The target was an NTF2 domain-containing protein from Lophotrochozoa: MIATWSMTVTMILIVIKKLYLDTATLVWNGTSVTGAGEILQFHEGLPSSVHTVECLDSQPILSVVTQDQTTIIVTVGGTVKYEGNAQKTFSQNFMLTAQDSSWRVVTDCMRTFD

The starting design was an 80-residue minibinder: EEEEEEEEDEEFRLLSLALRRWIMIAEAVVRAALRYADDEDKEKLEELLEVIDKMEEAFEKKDVKELIKLMRKLVRILSR

In silico complex, binder last:
Amino acid sequence: MIATWSMTVTMILIVIKKLYLDTATLVWNGTSVTGAGEILQFHEGLPSSVHTVECLDSQPILSVVTQDQTTIIVTVGGTVKYEGNAQKTFSQNFMLTAQDSSWRVVTDCMRTFD
Amino acid sequence: EEEEEEEEDEEFRLLSLALRRWIMIAEAVVRAALRYADDEDKEKLEELLEVIDKMEEAFEKKDVKELIKLMRKLVRILSR
Repeated sequence: MIATWSMTVTMILIVIKKLYLDTATLVWNGTSVTGAGEILQFHEGLPSSVHTVECLDSQPILSVVTQDQTTIIVTVGGTVKYEGNAQKTFSQNFMLTAQDSSWRVVTDCMRTFD
Repeated sequence: EEEEEEEEDEEFRLLSLALRRWIMIAEAVVRAALRYADDEDKEKLEELLEVIDKMEEAFEKKDVKELIKLMRKLVRILSR
């Protein structure tokens, strides 16, 4: 139904607004995108994909660098299957910050490999 | 009846295209945040992870109604 799709789009926008800072940045296979809304729009142009996470590591950034703001670096590795394409290995990293009991993405960098 | 089934299949395709990638990202964020969150934040993060895990199960079963229900719950938790 058209109503279900409209509600789905609205809910996805809310998720992105709560998951990413408004000024967050993405680098996807070398392409730079700035802004949470622009990141959403960029992903809408990609084929459907299923990711399988095989490893996840994280560590905090030294507080002297972040002026005592809680910030962590997350590294993700695994495989991704894009519709119509062979499965690939991917690597992705995030910088997360904690603000007002909310954990948000500051930067997102993703790379696929054959 | 046939139109209804075609609408559900299209709904699942659109949900998969629009949402599934973001759920993987949300899971990574929540799992990483849980390692460093204080007790104040952990309860909300655990609620989020539970919903995310159920959404992944619902994607495997192609259960559109459950996905929509879980999406509403996810938004409600994120909005607190």

The site lay between the target's helices and its sheet. The binder's first helix ran from target T4 and W5, past H43 and V50, to strand residues including S58, F94 and W103. Its second helix reached target S101 and W103, and its third lay against target M11, V15 and K18. Structures and outcomes alike were computed, so each verdict reflects a predicted interface and not a measured affinity. Every step applied binder mutations to the incumbent, the best design up to that point, and was judged against it.

The first step, E11D/L19Y/R21K/E40D, was predicted to be harmful. Binder R21 had hydrogen-bonded to target S49 and the backbone of H43 and P47, whereas lysine merely rested against H43. Losing the branched guanidinium group was a plausible cause, although binder D11 also gave up target T4. The new tyrosine met target I12.

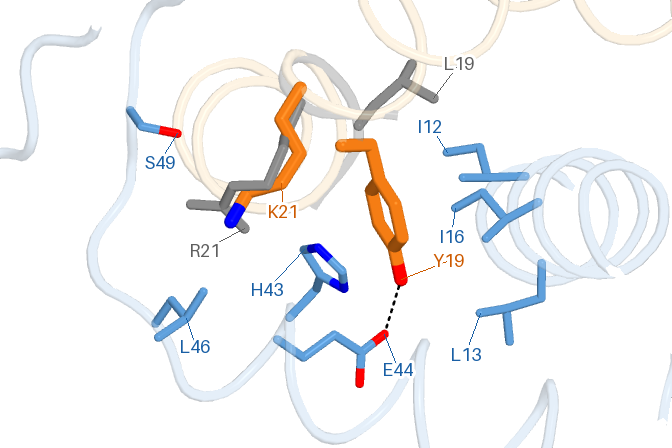
R21K and L19Y near target I12, H43 and S49, with old side chains in gray, new ones in orange and target residues in blue. In every panel, a dashed line is a polar contact in that particular model; the text goes by what most predictions agree on, which may be fewer bonds.

A18L was predicted to be harmless, bringing no gain. The larger side chain exchanged target W5 for I12 and E44, suggesting spare room at this position. Like any variant that only matched the incumbent, it was not carried forward.

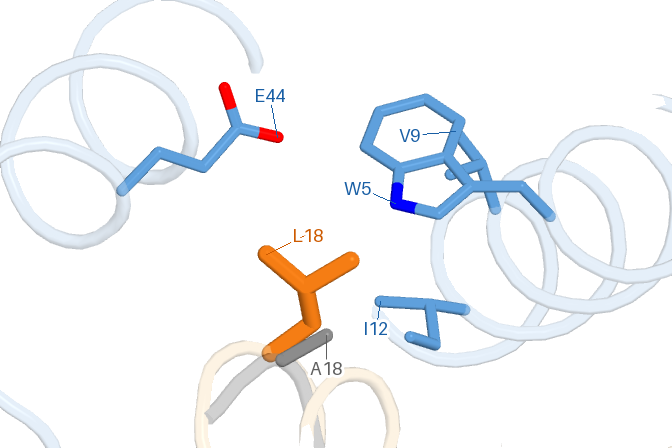
A18L among target W5, V9, I12 and E44.

The combination L19I/A33F/E40W/I68V was predicted to be very harmful. The binder could no longer be placed reliably, leaving no new contacts to interpret. Binder A33 had sat against target W103, where a phenyl ring may have been too bulky, but that mutation was not isolated.

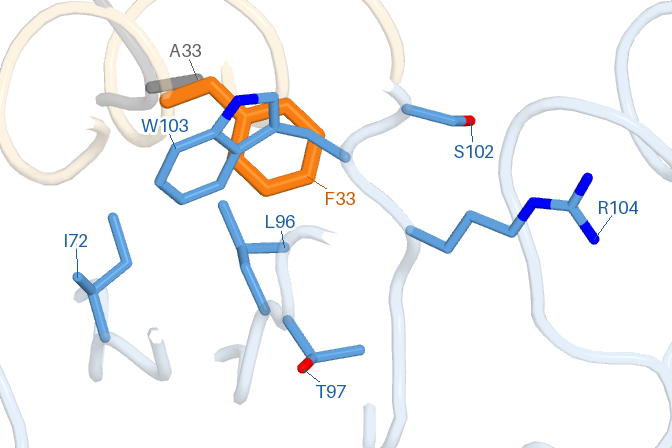
A33F, overlaid on the incumbent's pose, near target I72, L96 and W103.

Next came L17S/R20Y/A33I/R35Y, which was predicted to be harmful. Binder S17 lost target P47, and binder Y35 did not reproduce arginine's hydrogen bond to target S58. Positions 20 and 33 kept their partners, but the binder shifted, weakening its contact with target W5, I16 and H43. No single mutation could be blamed.

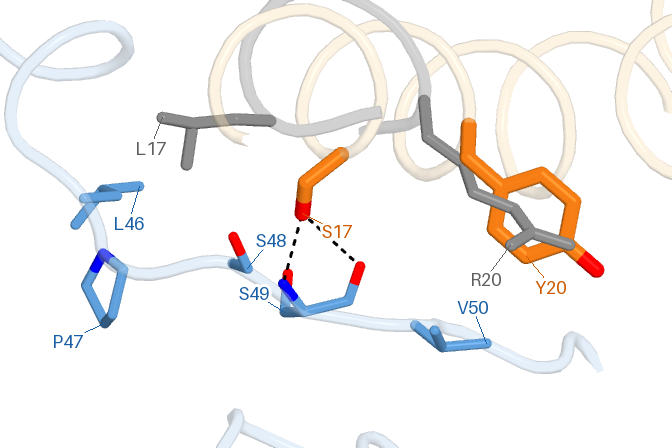
L17S and R20Y beside target P47, S48 and V50.

L14A/L17F/Y36N/M71F was predicted to be strongly harmful, and no dependable arrangement of the complex emerged. Binder Y36 had hydrogen-bonded to the backbone of target S58 while lying against P60 and I72, a double role that a short asparagine probably could not fill. Changing the hydrophobic side chains facing target W5, P47 and M11 may also have contributed.

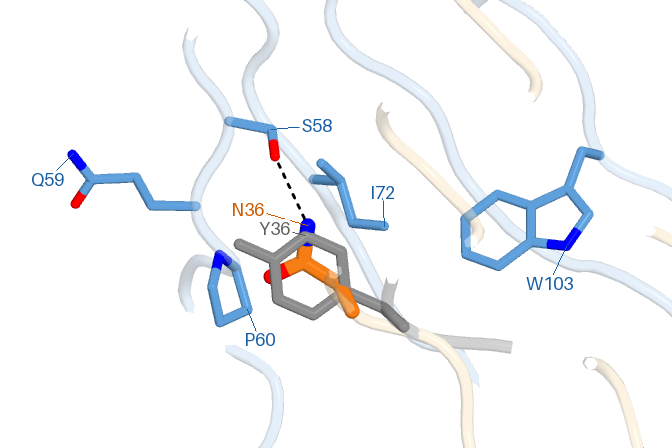
Y36N with target S58, P60 and I72.

For E11T/W22Y/A33V/R35F, the predicted effect was neutral. Binder Y22 occupied tryptophan's place among target I16, Y20 and L40 and added a hydrogen bond to H43, while binder V33 stayed against target W103. The contact with target T4 and the bond from binder R35 to target S58 disappeared, so gains and losses may have cancelled.

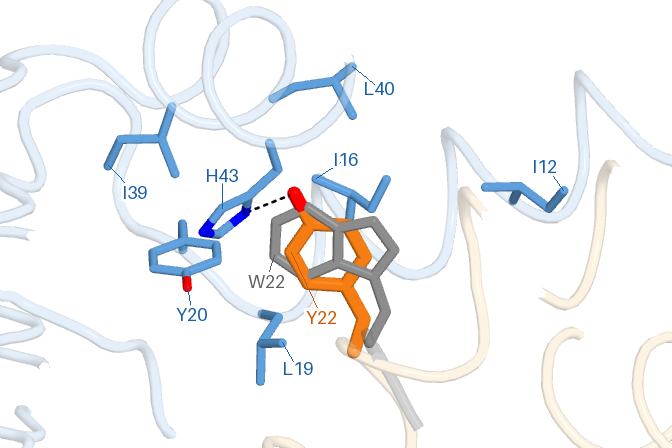
W22Y among target I16, Y20, L40 and H43.

The single mutation R20I was predicted to be very harmful. Arginine had lain against target V50, but isoleucine found no lasting partner, and binder L14 also parted from target W5. Although hydrophobic, a short, branched side chain apparently lacked the reach to cover this valine.

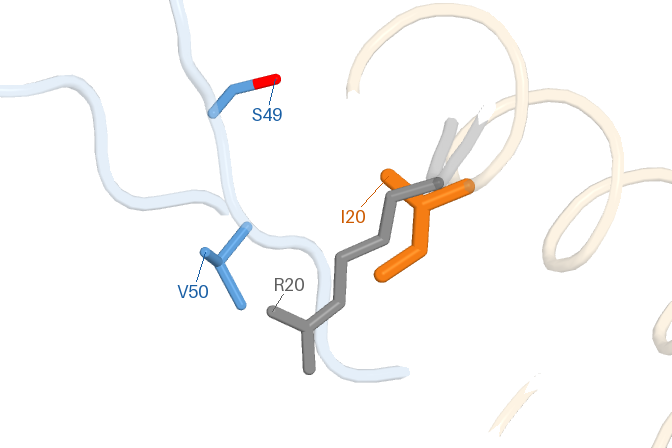
R20I next to target S49 and V50.

I25L/A26I/L78I was predicted to be harmless. Binder L25 traded target F94 for Y20, the enlarged residue 26 reached target V15 and I16, and binder I78 preserved the contacts with target V15 and K18. The added hydrophobic contact may have been offset by the lost hydrogen bond between binder R21 and target S49.

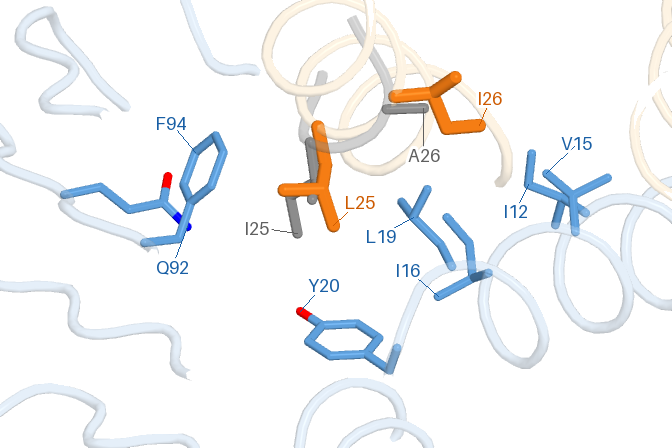
I25L and A26I near target V15, I16, L19, Y20 and F94.

With A18N, the prediction was essentially unchanged. Asparagine left target W5 and only grazed H43 and E44. Together with the leucine variant, this implied that alanine's contact with that tryptophan contributed little.

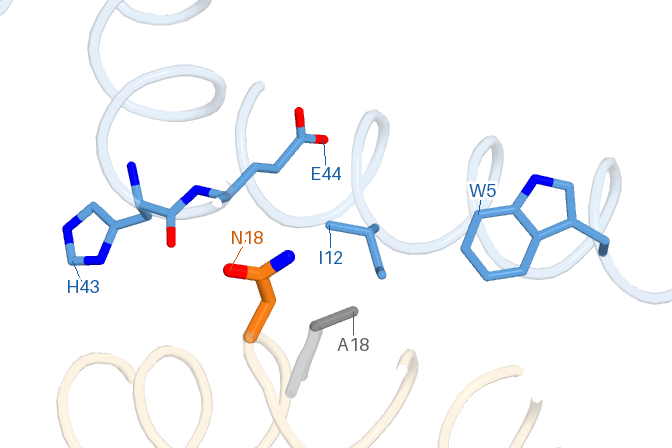
A18N with target W5, H43 and E44.

E7I/A18V/Y36S was predicted to be severely harmful, and the binder's placement became uncertain. Serine was too small to span target S58, P60 and I72 as tyrosine had. The parallel with the step containing Y36N pointed to the missing ring, though a helix-disfavoring valine at binder position 18 could have shared responsibility.

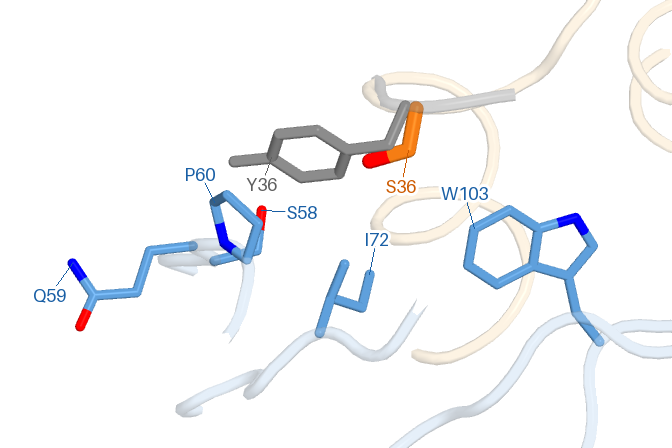
Y36S, superimposed on the incumbent's pose, beside target S58, P60 and I72.

W22P/D41T/R76A was predicted to be harmless. Proline touched target I12 and I16 but abandoned Y20, I39, L40 and H43. Binder T41 only brushed target S101 and W103, and position 76 remained outside the interface. The contacts did not explain why replacing a large ring with a helix-breaking residue cost so little.

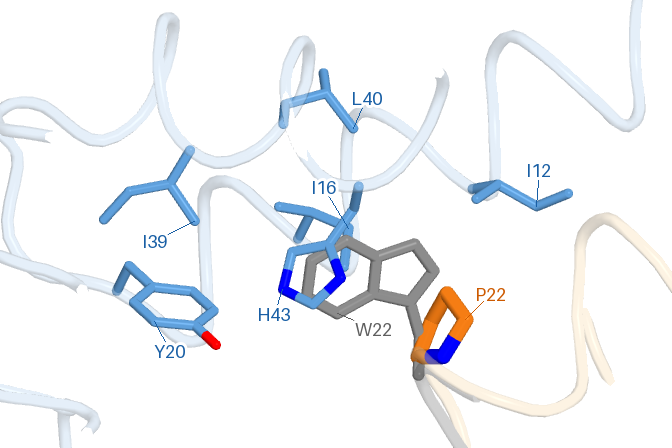
W22P near target I12, I16, Y20 and H43.

On its own, L78Q was predicted to be harmful. Leucine had covered target V15 and K18, and glutamine retained only the lysine; binder R20 and R21 also lost contacts. Since isoleucine had been tolerated in an earlier combination, the likely problem was a polar amide facing a nonpolar patch.

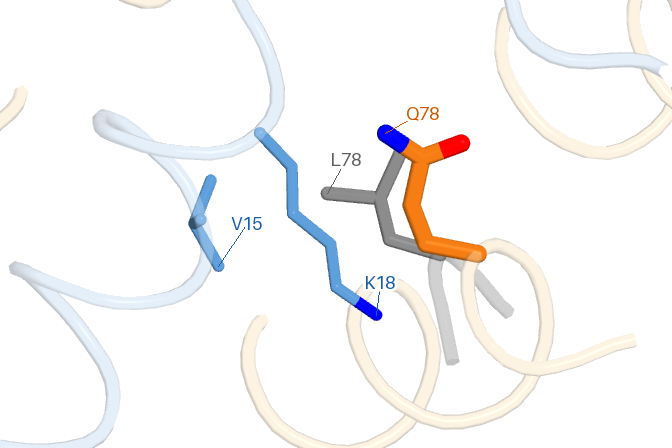
L78Q facing target V15 and K18.

The mutations L17T/V29F/R35E/Y36H were together predicted to be harmful. Binder F29 extended to target W103 and V105, and both binder E35 and H36 hydrogen-bonded to target S58. However, binder T17 largely withdrew from target P47 and S48. That retreat, or the smaller and more polar ring at position 36, may have outweighed the gains.

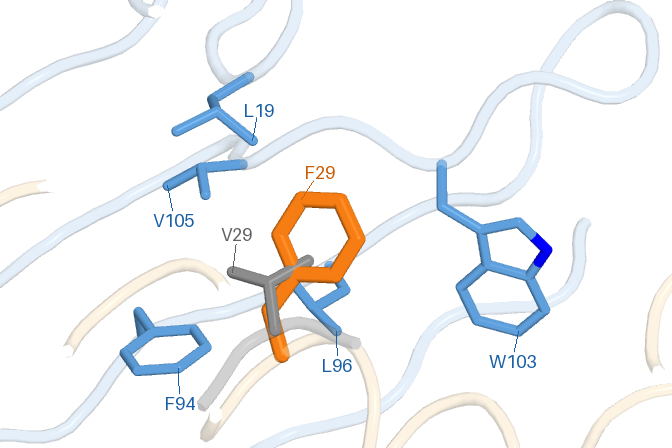
V29F among target L19, L96, W103 and V105.

A32G was predicted to be helpful and replaced the starting design as the incumbent. Alanine had touched target V74, whereas glycine made a backbone hydrogen bond to target S58, which lost its bond to binder R35. Binder I25, A26 and R31 gained contacts with target Y20, L19 and L56, respectively. Glycine usually destabilizes helices, but removing the methyl group probably let this one settle closer to the sheet.

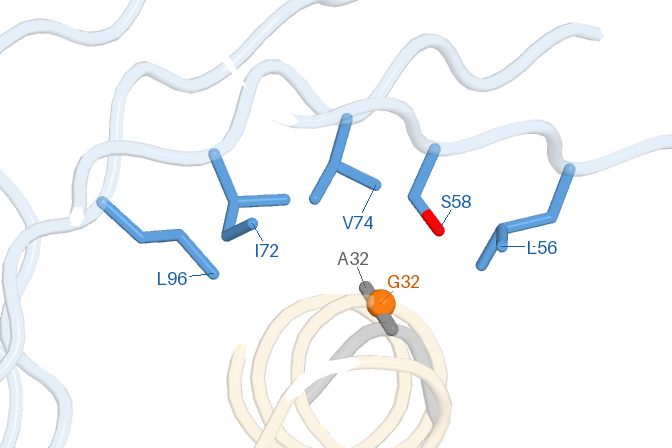
A32G near target L56, S58 and V74.

On this background, E11S/A18P/I25M/M71F was predicted to be very harmful. Serine lost glutamate's hydrogen bond to target T4, and proline lost target W5, while binder M25 and F71 stayed engaged. Position 18 had done without that tryptophan before, so helix distortion by proline was one possibility. The tolerance of proline at position 22 made this a tentative reading.

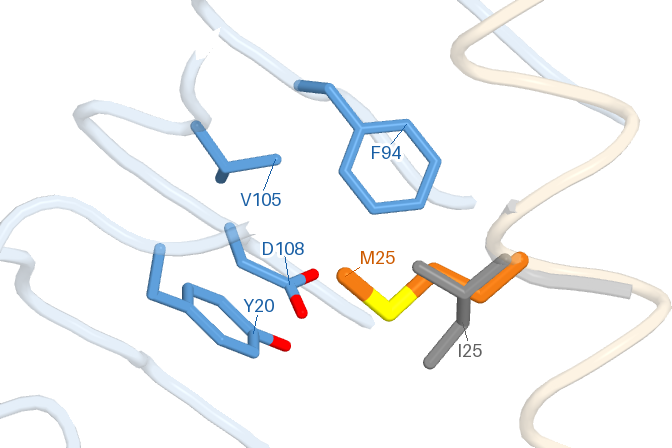
I25M with target Y20, F94 and V105.

A18S/A26W/A28I was predicted to make no appreciable difference. Binder W26 hydrogen-bonded to the backbone of target V15 and lay along K18 and L19, while binder I28 added target V53 and V76 to its contact with F94. The serine had no steady partner. Additional contacts evidently did not guarantee a better prediction.

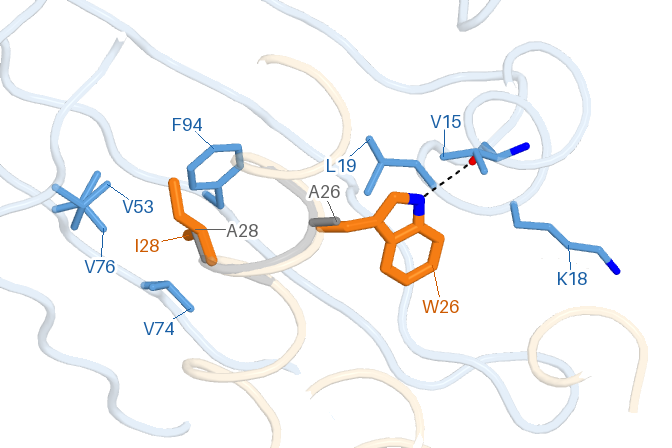
A28I and A26W near target V15, K18, L19, V53, V76 and F94.

A18Y/A28R/A37F/V75L was predicted to be harmful. Binder R28 hydrogen-bonded to target Q92 but brought a charge against the nonpolar V53, V76 and F94, which may have been costly. Binder F37 lost target W103, and binder R21 lost its bond to target S49. The contacts made by the tyrosine with target E44 and by the leucine with target V15 apparently did not compensate.

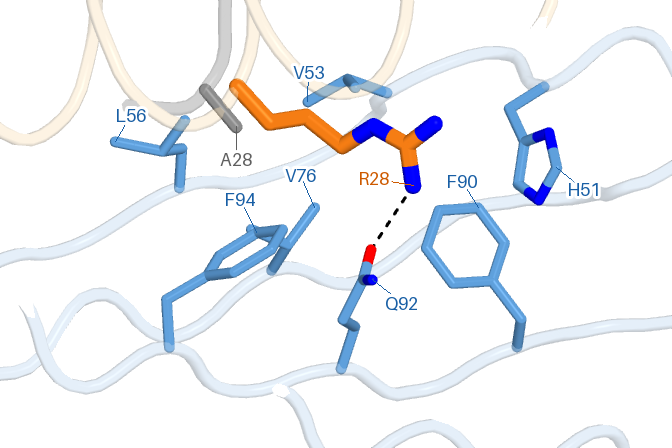
A28R among target V53, V76, Q92 and F94.

E11M/W22Y/D41T was predicted to be helpful, and all three mutations joined G32 in the incumbent. Methionine exchanged a hydrogen bond with target T4 for packing against W5 and T8. Tyrosine again bonded to target H43, while threonine gave up aspartate's bond to target W103. W22Y and D41T had each appeared in neutral steps, hinting at a role for methionine, but the backgrounds differed and none was isolated.

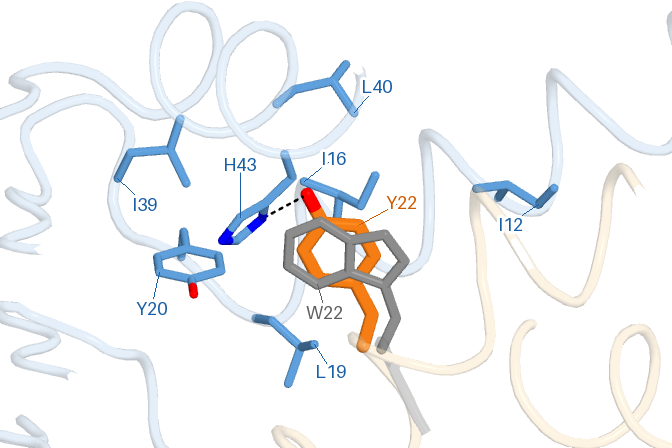
W22Y with target I16, L19, Y20, L40 and H43.

L14F/M24Y/V29I/E40K was predicted to be helpful and was carried forward. Binder F14 added target V9 to its contacts with W5, T8 and I12. Binder Y24 kept target H51 and V53, extended to V76 and F90, and hydrogen-bonded to Q92. Binder I29 added target L19 and V105, while binder K40 made no stable contact. Fuller coverage of these largely hydrophobic surfaces was the likely benefit, although the contributions could not be separated.

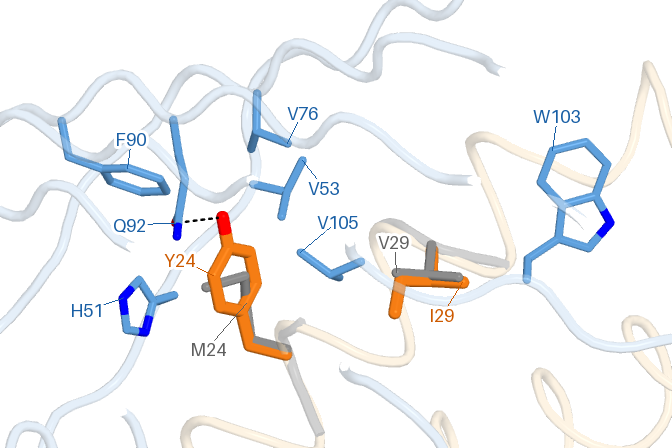
M24Y and V29I against target H51, V76, F90, Q92, W103 and V105.

The best design overall, E11M/L14F/W22Y/M24Y/V29I/A32G/E40K/D41T, had a confidently modelled interface and was predicted to be far better than the start: EEEEEEEEDEMFRFLSLALRRYIYIAEAIVRGALRYADDKTKEKLEELLEVIDKMEEAFEKKDVKELIKLMRKLVRILSR

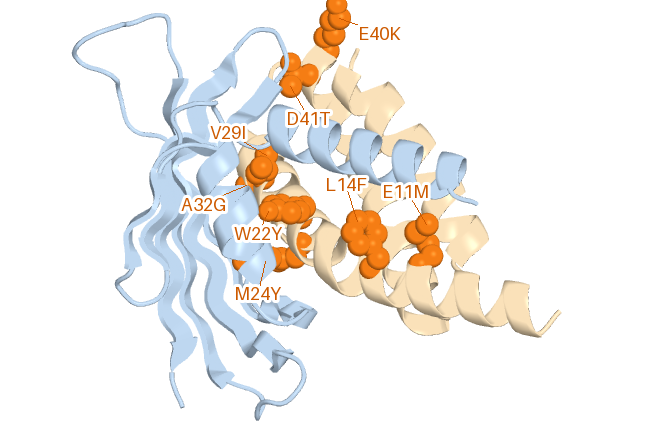
The whole final complex, with the target in pale blue, the binder in pale orange and the side chains that differ from the start as orange spheres.

For this target, the predictions favored a first helix seated close to the sheet and fitted with hydrophobic side chains, some tipped with hydrogen-bonding groups. Glycine at binder position 32, beside target S58, was the only improvement shown in isolation. The others came in groups, which included methionine at 11 and phenylalanine at 14 over target W5 and T8, tyrosines at 22 and 24 bonded to target H43 and Q92, and isoleucine at 29 against target L96 and W103.

The predictions also favored keeping a long arginine at binder position 20, against target V50, and an aliphatic residue at 78, against target V15, each supported by a single mutation. Combined mutations gave less direct support for retaining binder R21 with its bonds to the target backbone, binder Y36 with its ring and hydroxyl, and binder L17 beside target P47. Position 18 accepted leucine or asparagine without benefit. The clearest things to avoid were isoleucine at 20 and glutamine at 78. Small polar residues at 36, a bulky ring at 33, arginine at 28 and proline at 18 also warranted caution, since each appeared only in combinations predicted to be harmful.